# An antibody Fv against a stress-response A/B barrel protein

Target, a stress-response A/B barrel domain-containing protein from Schizophyllaceae (possibly a single domain): MPVAHIITFKLKEDVDLPAARKLFERVYEFKEICKKPDGTTYVKAIRGGKQVTEGLLGQLAKGWEYAFLFAFEFTTDLEYFLLKDPEHQKFAADFRPLLADAIALTFEDRAFE

Starting Fv: VH: QVQLQESGPGLVAPSQSLSITCTVSGFSLTNAGINWVRQPPGKGLEWLGMIYSDGDAAYNSALKSRLSISKDNSKSQVFLKMNSLHTDDTARYYCARRTRSGKAYWGQGTTLTVSS VL: DIVLTQSPASLSASVGETVTITCRASGNTTYALAWYQQKQGKSPQLLVYSADYLADGVPSRFSGSGSGTQYSLKINSLQPEDFGSYYCQHTHFSPKTFGGGTKLEIK

Computed backbone of the complex, before any changes:
Amino acid sequence: MPVAHIITFKLKEDVDLPAARKLFERVYEFKEICKKPDGTTYVKAIRGGKQVTEGLLGQLAKGWEYAFLFAFEFTTDLEYFLLKDPEHQKFAADFRPLLADAIALTFEDRAFE
Amino acid sequence: QVQLQESGPGLVAPSQSLSITCTVSGFSLTNAGINWVRQPPGKGLEWLGMIYSDGDAAYNSALKSRLSISKDNSKSQVFLKMNSLHTDDTARYYCARRTRSGKAYWGQGTTLTVSS
Amino acid sequence: DIVLTQSPASLSASVGETVTITCRASGNTTYALAWYQQKQGKSPQLLVYSADYLADGVPSRFSGSGSGTQYSLKINSLQPEDFGSYYCQHTHFSPKTFGGGTKLEIK
């Protein structure tokens, strides 16, 4: 079943934001550089950006600053991405120290039960 | 316009304490952190510490036992305190703000001389 | 704590030359490195932020580059007003340490 994985996050106050944005651009490389042991790519889609802060949209965000959405064909691909993929592990080592807070959500499309 | 201005005692005896005030304008201390930096005569820049928007502080590990940074948001003032002064603490003391977007604003600095 | 090692500590060059100053970090700074110029008697002035962005009003003859633990400031076509001291600074997380400085003297 196709699965979506969303991370929303806030950065620490003293993060160098233009430097962090260079790190965020590496996320978009995952479609090409993240491979299973057999050499196949498995990250199907990536969307991300800064939360809109103006007006109602900013109020609804409840202080969350950024989000990334990842799409995978199988839950096992997401598990490999999070737990085993060496490119994700390298990225996570640079990324996690920047975070003040984060929430990860995972769901299958149209699964409401 | 963003401005920072330091004020301090100028001359202090060894073993006494220093208190320097950074007065800011053009932004709120509830939304920004303030850094303290010093420069001994003829020497390089040394980061001393900072106070975050929420009032928490971080310090240079070598000086941590002697430093205290606090603020009064309503007065737009940040305070640097240093105890047990040595002649080596003679320097120009700056407060500075760096925004998340990479802009930097520095005060003109105030000179402290530690001498008997 | 990240330690920044600048080299050279001092440098003498002629007007019109190109010079490069390096900053080596003891750990990965993930592009979070700034360069400051300081003229005698003045506050530091930001030249480059986040490794390679030029601060507002800085002449295009200045440029920054680097990643990981190795960073450089390059000054093309050196001008008389470029003499002074140069400092790199780590700009993620406390402590926001400075390099030891490079004094640039014009021949």

Numbering runs sequentially along each chain. The site comprises the target's K12–D16 loop, strand residues L11 and E65, and helical surfaces around L17–R26 and D94–L98. The heavy chain sits mainly against the loop, while the light chain reaches across to the helices. All structures are modelled, and every binding outcome is computed from them rather than measured.

## 1. Heavy-chain G33A, light-chain F93P

Entry for G33A/F93P: a predicted improvement on the starting design. In CDR-H1, A33 packs against target E13, where glycine made a backbone hydrogen bond. In CDR-L3, proline keeps phenylalanine's contacts with target P97 and L98. Both changes restrict the backbone and may steady their loops, though neither is tested alone. Both carry forward.

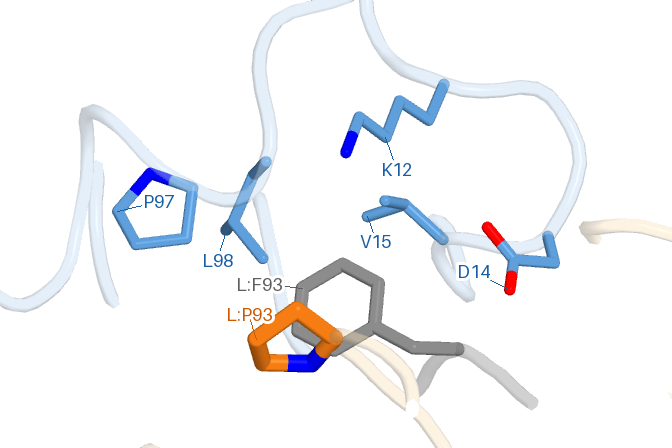
Light-chain F93P near target P97 and L98, with the old side chain gray, the new one orange and target residues blue. These views use one predicted model apiece and draw its polar contacts as dashes; the discussion ignores those that don't recur across predictions.

## 2. Light-chain Y31E/Y53E

Checked Y31E/Y53E in silico; it looks like a downgrade. In CDR-L1, E31 touches target K22 without forming a salt bridge and loses target A19. In CDR-L2, E53 stays against target P18 but drops tyrosine's hydrogen bond to target R21. The new charges apparently fail to repay the lost contacts.

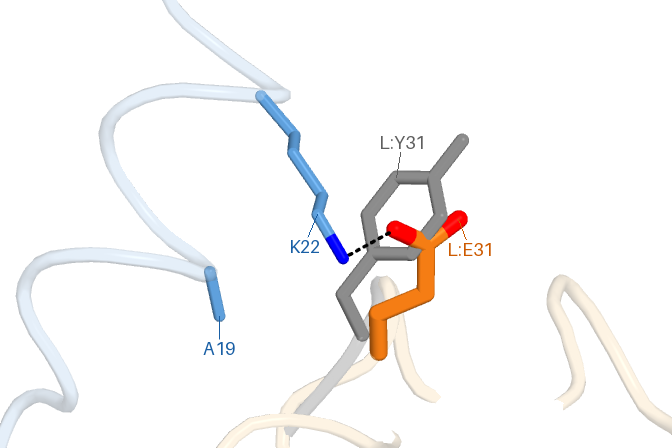
Light-chain Y31E beside target A19 and K22.

## 3. Heavy-chain S53K/R98K

Model output for S53K/R98K: severely impaired binding. In CDR-H2, K53 keeps the backbone hydrogen bond to target E13 but replaces serine's other bond with packing. In CDR-H3, K98 loses arginine's salt bridge to target D16 and finds no stable partner. That loss is the likelier cause: lysine preserves the charge but lacks arginine's reach and forked hydrogen-bonding group.

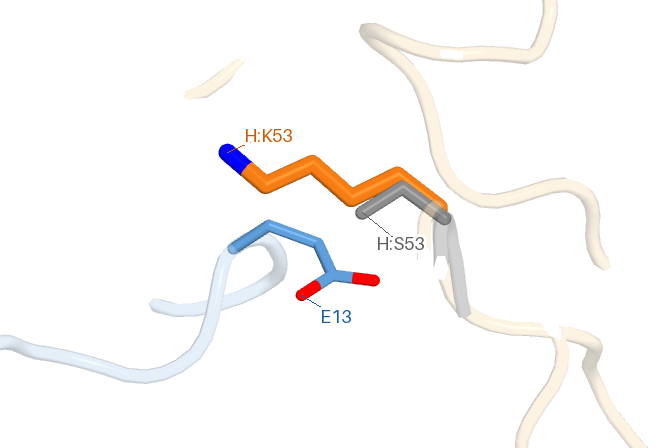
Heavy-chain S53K beside target E13.

## 4. Light-chain T30H/P93Y

When it comes to T30H/P93Y, predicted binding gets better. H30 in CDR-L1 lies against target D94, as threonine did, while Y93 keeps target P97 and releases L98. Elsewhere, heavy-chain R100 gains packing on target L11 and V15. The contacts do not clearly explain the gain, and both changes join the running best.

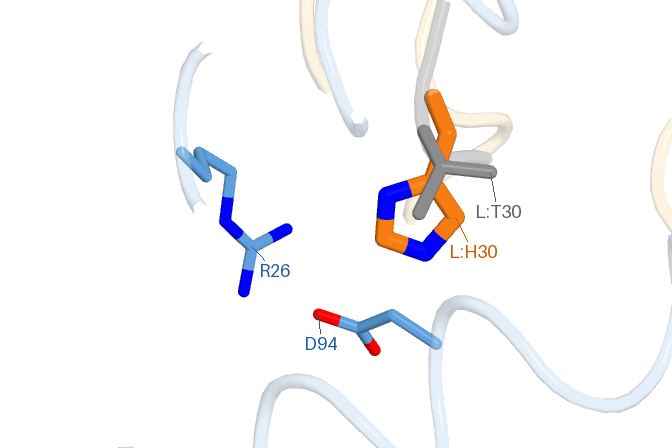
Light-chain T30H near target R26 and D94.

## 5. Light-chain Y31D/H92Y

It would seem that Y31D/H92Y leaves predicted affinity lower. D31 trades packing on target A19 and K22 for a salt bridge to K22. In CDR-L3, Y92 keeps the hydrogen bond to target D94's backbone and the contact with L98, but loses P97. The larger ring may fit less well, although either change could be responsible.

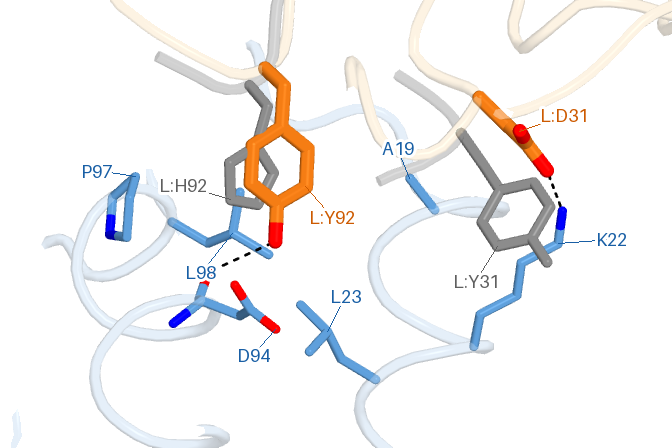
Light-chain Y31D/H92Y with target A19, K22, D94, P97 and L98.

## 6. Light-chain Y31D/A32F/Y93N

If Y31D/A32F/Y93N is introduced, the computed verdict is improvement. Alanine at CDR-L1 position 32 only grazed target D16 and A19; phenylalanine packs against target V15, D16, A19, A20, L23 and L98. D31 again pairs with target K22, and N93 keeps target P97. Filling this largely nonpolar pocket is the most plausible source of the gain, though not isolated. All three changes carry forward.

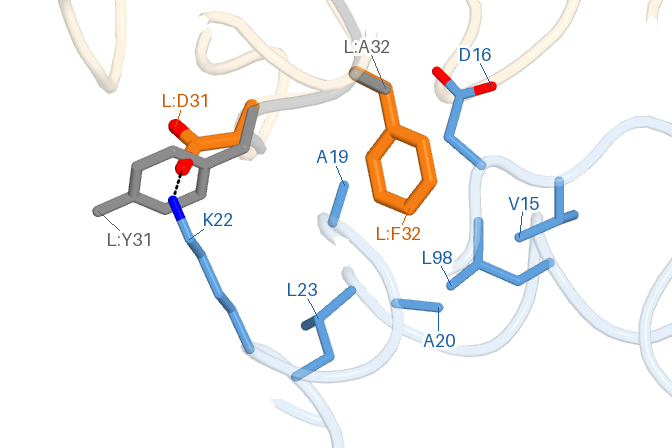
Light-chain Y31D/A32F with target V15, A19, K22, L23 and L98.

## 7. Heavy-chain T99N, light-chain F32A

Entry for T99N/F32A: a predicted regression from the running best. CDR-H3 position 99 has only marginal contact with the target loop, before and after. A32 retains just target D16 from the ring's contacts, so the emptied pocket probably explains the decline.

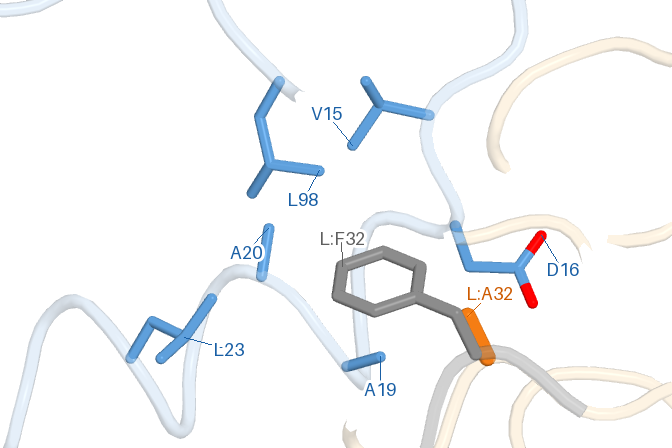
Light-chain F32A among target V15, D16, A19, A20, L23 and L98.

## 8. Light-chain H30L/F32L

Checked H30L/F32L in silico; it looks like a steep downgrade. L30 still touches target D94 but cannot supply the hydrogen bond that histidine makes in the running best. L32 no longer reaches target A20 or L23. A greasy group beside an aspartate and an underfilled pocket may both contribute.

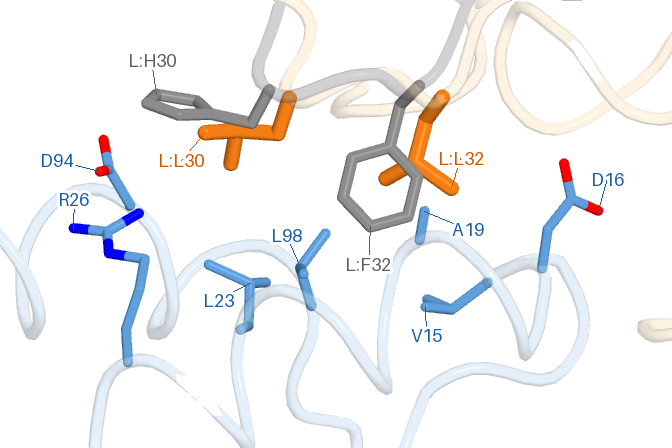
Light-chain H30L/F32L near target A19, L23, D94 and L98.

## 9. Heavy-chain S53G, light-chain H30N

Model output for S53G/H30N: essentially unaltered binding. G53 keeps only the backbone hydrogen bond to target E13. N30 preserves histidine's bond to target D94 and adds one to target R26. Asparagine seems an adequate polar substitute, though gains and losses could be cancelling. The running best stays.

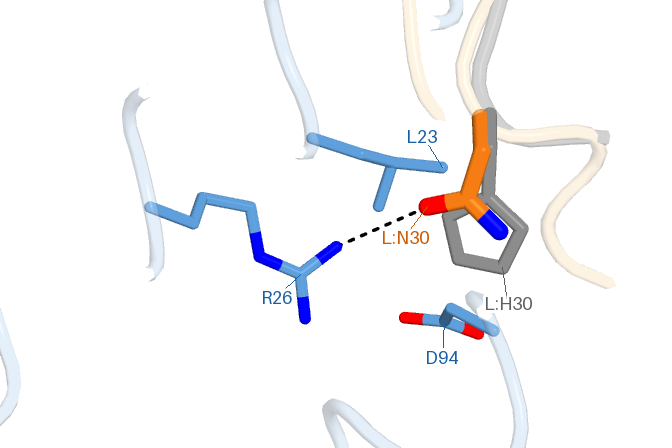
Light-chain H30N near target R26 and D94.

## 10. Light-chain S50G/N93W

When it comes to S50G/N93W, predicted binding gets worse. In CDR-L2, S50 packs on target P18 and A19 and hydrogen-bonds with D16 and A19; glycine merely brushes this surface. W93 gains no partner beyond target P97, and light-chain F32 loses target V15 and D16. Removing the serine plausibly loosens the local fit.

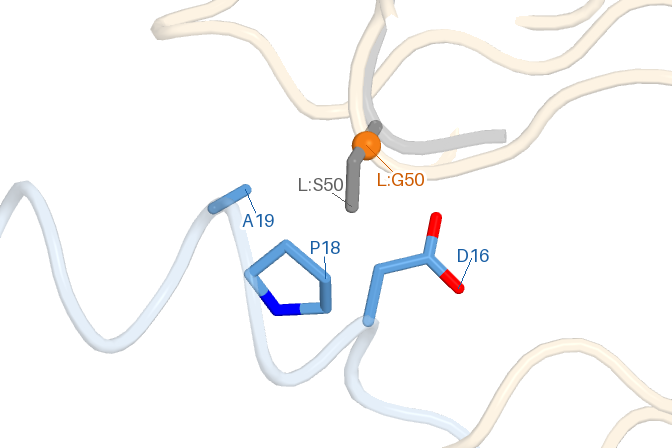
Light-chain S50G beside target D16, P18 and A19.

## 11. Heavy-chain R100K, light-chain S50H

It would seem that R100K/S50H leaves predicted affinity far lower. In CDR-H3, K100 keeps arginine's packing and backbone bond with target L17, but loses the salt bridge to target E65 and the bonds to the L11 and K12 backbone. H50 bonds to target D16 but no longer to A19. Lysine's single amino group probably cannot sustain arginine's network, and histidine's bulk may add to the cost.

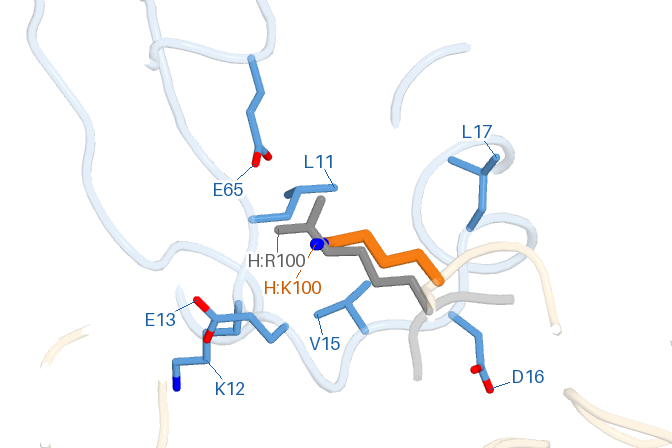
Heavy-chain R100K with target L11, K12, L17 and E65.

## 12. Heavy-chain A32G, light-chain S50K

If A32G/S50K is introduced, the computed verdict is severe impairment. No reliable pose emerges, so new contacts cannot be assigned. Heavy-chain A32 in CDR-H1 had hardly met target E13, whereas S50 sat close against target D16, P18 and A19. Crowding by the long lysine is a reasonable guess.

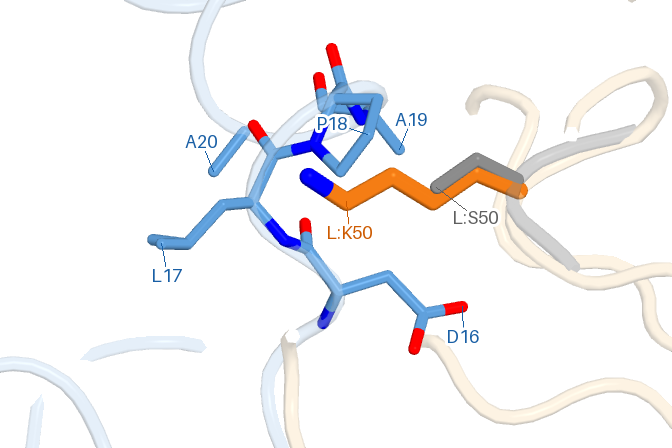
Light-chain S50K laid onto the earlier design's pose, beside target D16, P18 and A19.

## 13. Light-chain D31Y/N93D

Entry for D31Y/N93D: no appreciable predicted change from the running best, which stays. Y31 exchanges the salt bridge to target K22 for packing on A19 and K22, and D93 still touches target P97. The two ways of engaging that lysine appear roughly equivalent here.

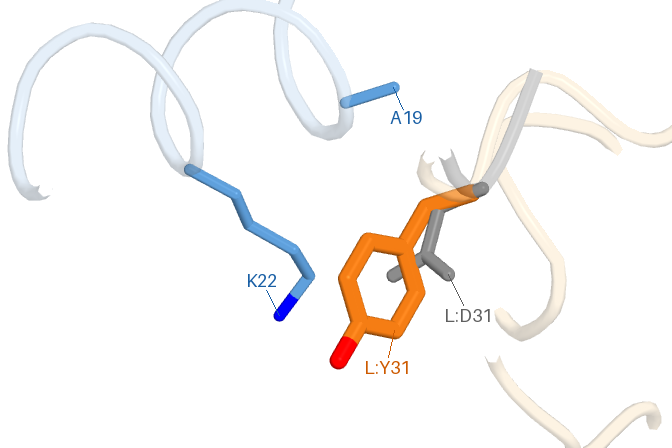
Light-chain D31Y beside target A19 and K22.

## 14. Heavy-chain N31T/S53G

Checked N31T/S53G in silico; it looks like a wash and is not kept. CDR-H1 position 31 only skims target E13 with either residue. G53 again retains just its backbone bond to that glutamate. Together with trial 9, this suggests the serine hydroxyl is dispensable.

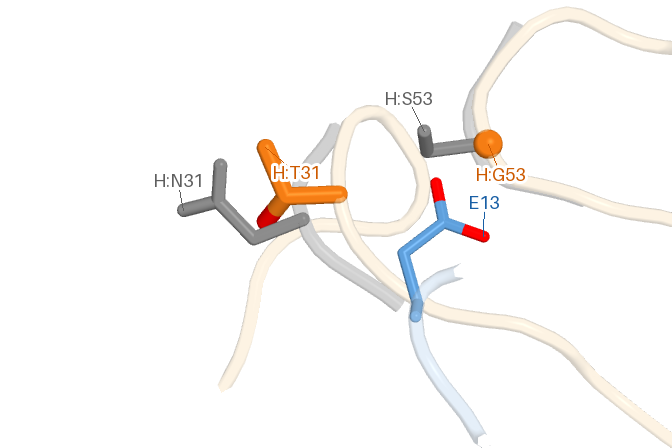
Heavy-chain N31T/S53G near target E13.

## 15. Light-chain F32Y/Y53M

Model output for F32Y/Y53M: impaired binding. Y32 hydrogen-bonds to target A20's backbone but loses packing on A20 and L23. M53 keeps tyrosine's contact with target P18. A hydroxyl may be poorly suited to this nonpolar pocket, though the methionine could share the blame.

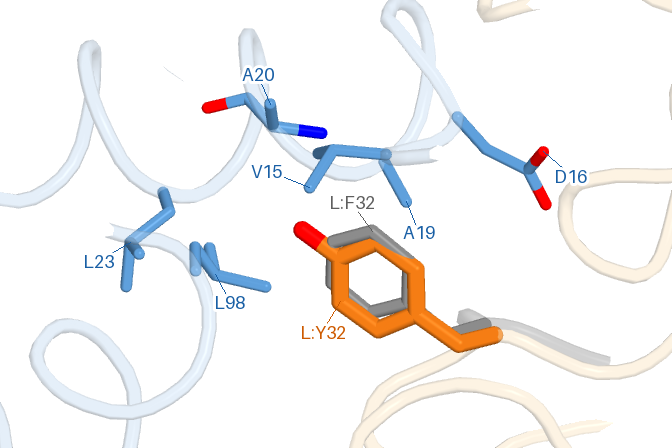
Light-chain F32Y among target V15, A19, A20, L23 and L98.

## The final design

The overall best comes from trial 6 and is predicted to bind far better than the start, with a confidently modelled interface. It carries heavy-chain G33A and light-chain T30H/Y31D/A32F/F93N.

Final Fv: VH: QVQLQESGPGLVAPSQSLSITCTVSGFSLTNAAINWVRQPPGKGLEWLGMIYSDGDAAYNSALKSRLSISKDNSKSQVFLKMNSLHTDDTARYYCARRTRSGKAYWGQGTTLTVSS VL: DIVLTQSPASLSASVGETVTITCRASGNTHDFLAWYQQKQGKSPQLLVYSADYLADGVPSRFSGSGSGTQYSLKINSLQPEDFGSYYCQHTHNSPKTFGGGTKLEIK

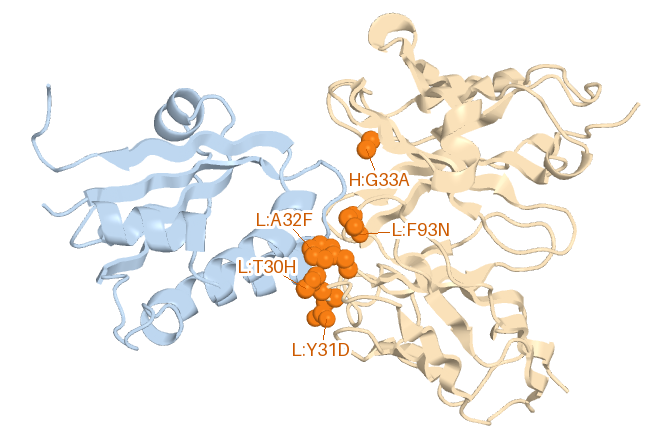
The final complex, with the target pale blue, the binder pale orange and side chains that differ from the start as orange spheres.

## What this target wants

Every trial combines changes, so single-position preferences are inferences. The predictions favor arginines at heavy-chain 98 and 100, the first pairing with target D16 and the second with target E65 and the L11–K12 backbone. They favor phenylalanine at light-chain 32, filling the pocket around target V15, A19, A20, L23 and L98.

On the light chain, they also favor a small serine at 50 against target P18 and A19, histidine or asparagine at 30 for target D94, and histidine at 92 against target D94 and P97. Light-chain 31 accepts aspartate or tyrosine, light-chain 93 tolerates varied side chains, and heavy-chain 53 accepts serine or glycine.

The predictions argue against lysine in place of either arginine. On the light chain, they discourage shrinking or hydroxylating F32, leucine at 30, glycine or a bulky residue at 50, and replacing Y53.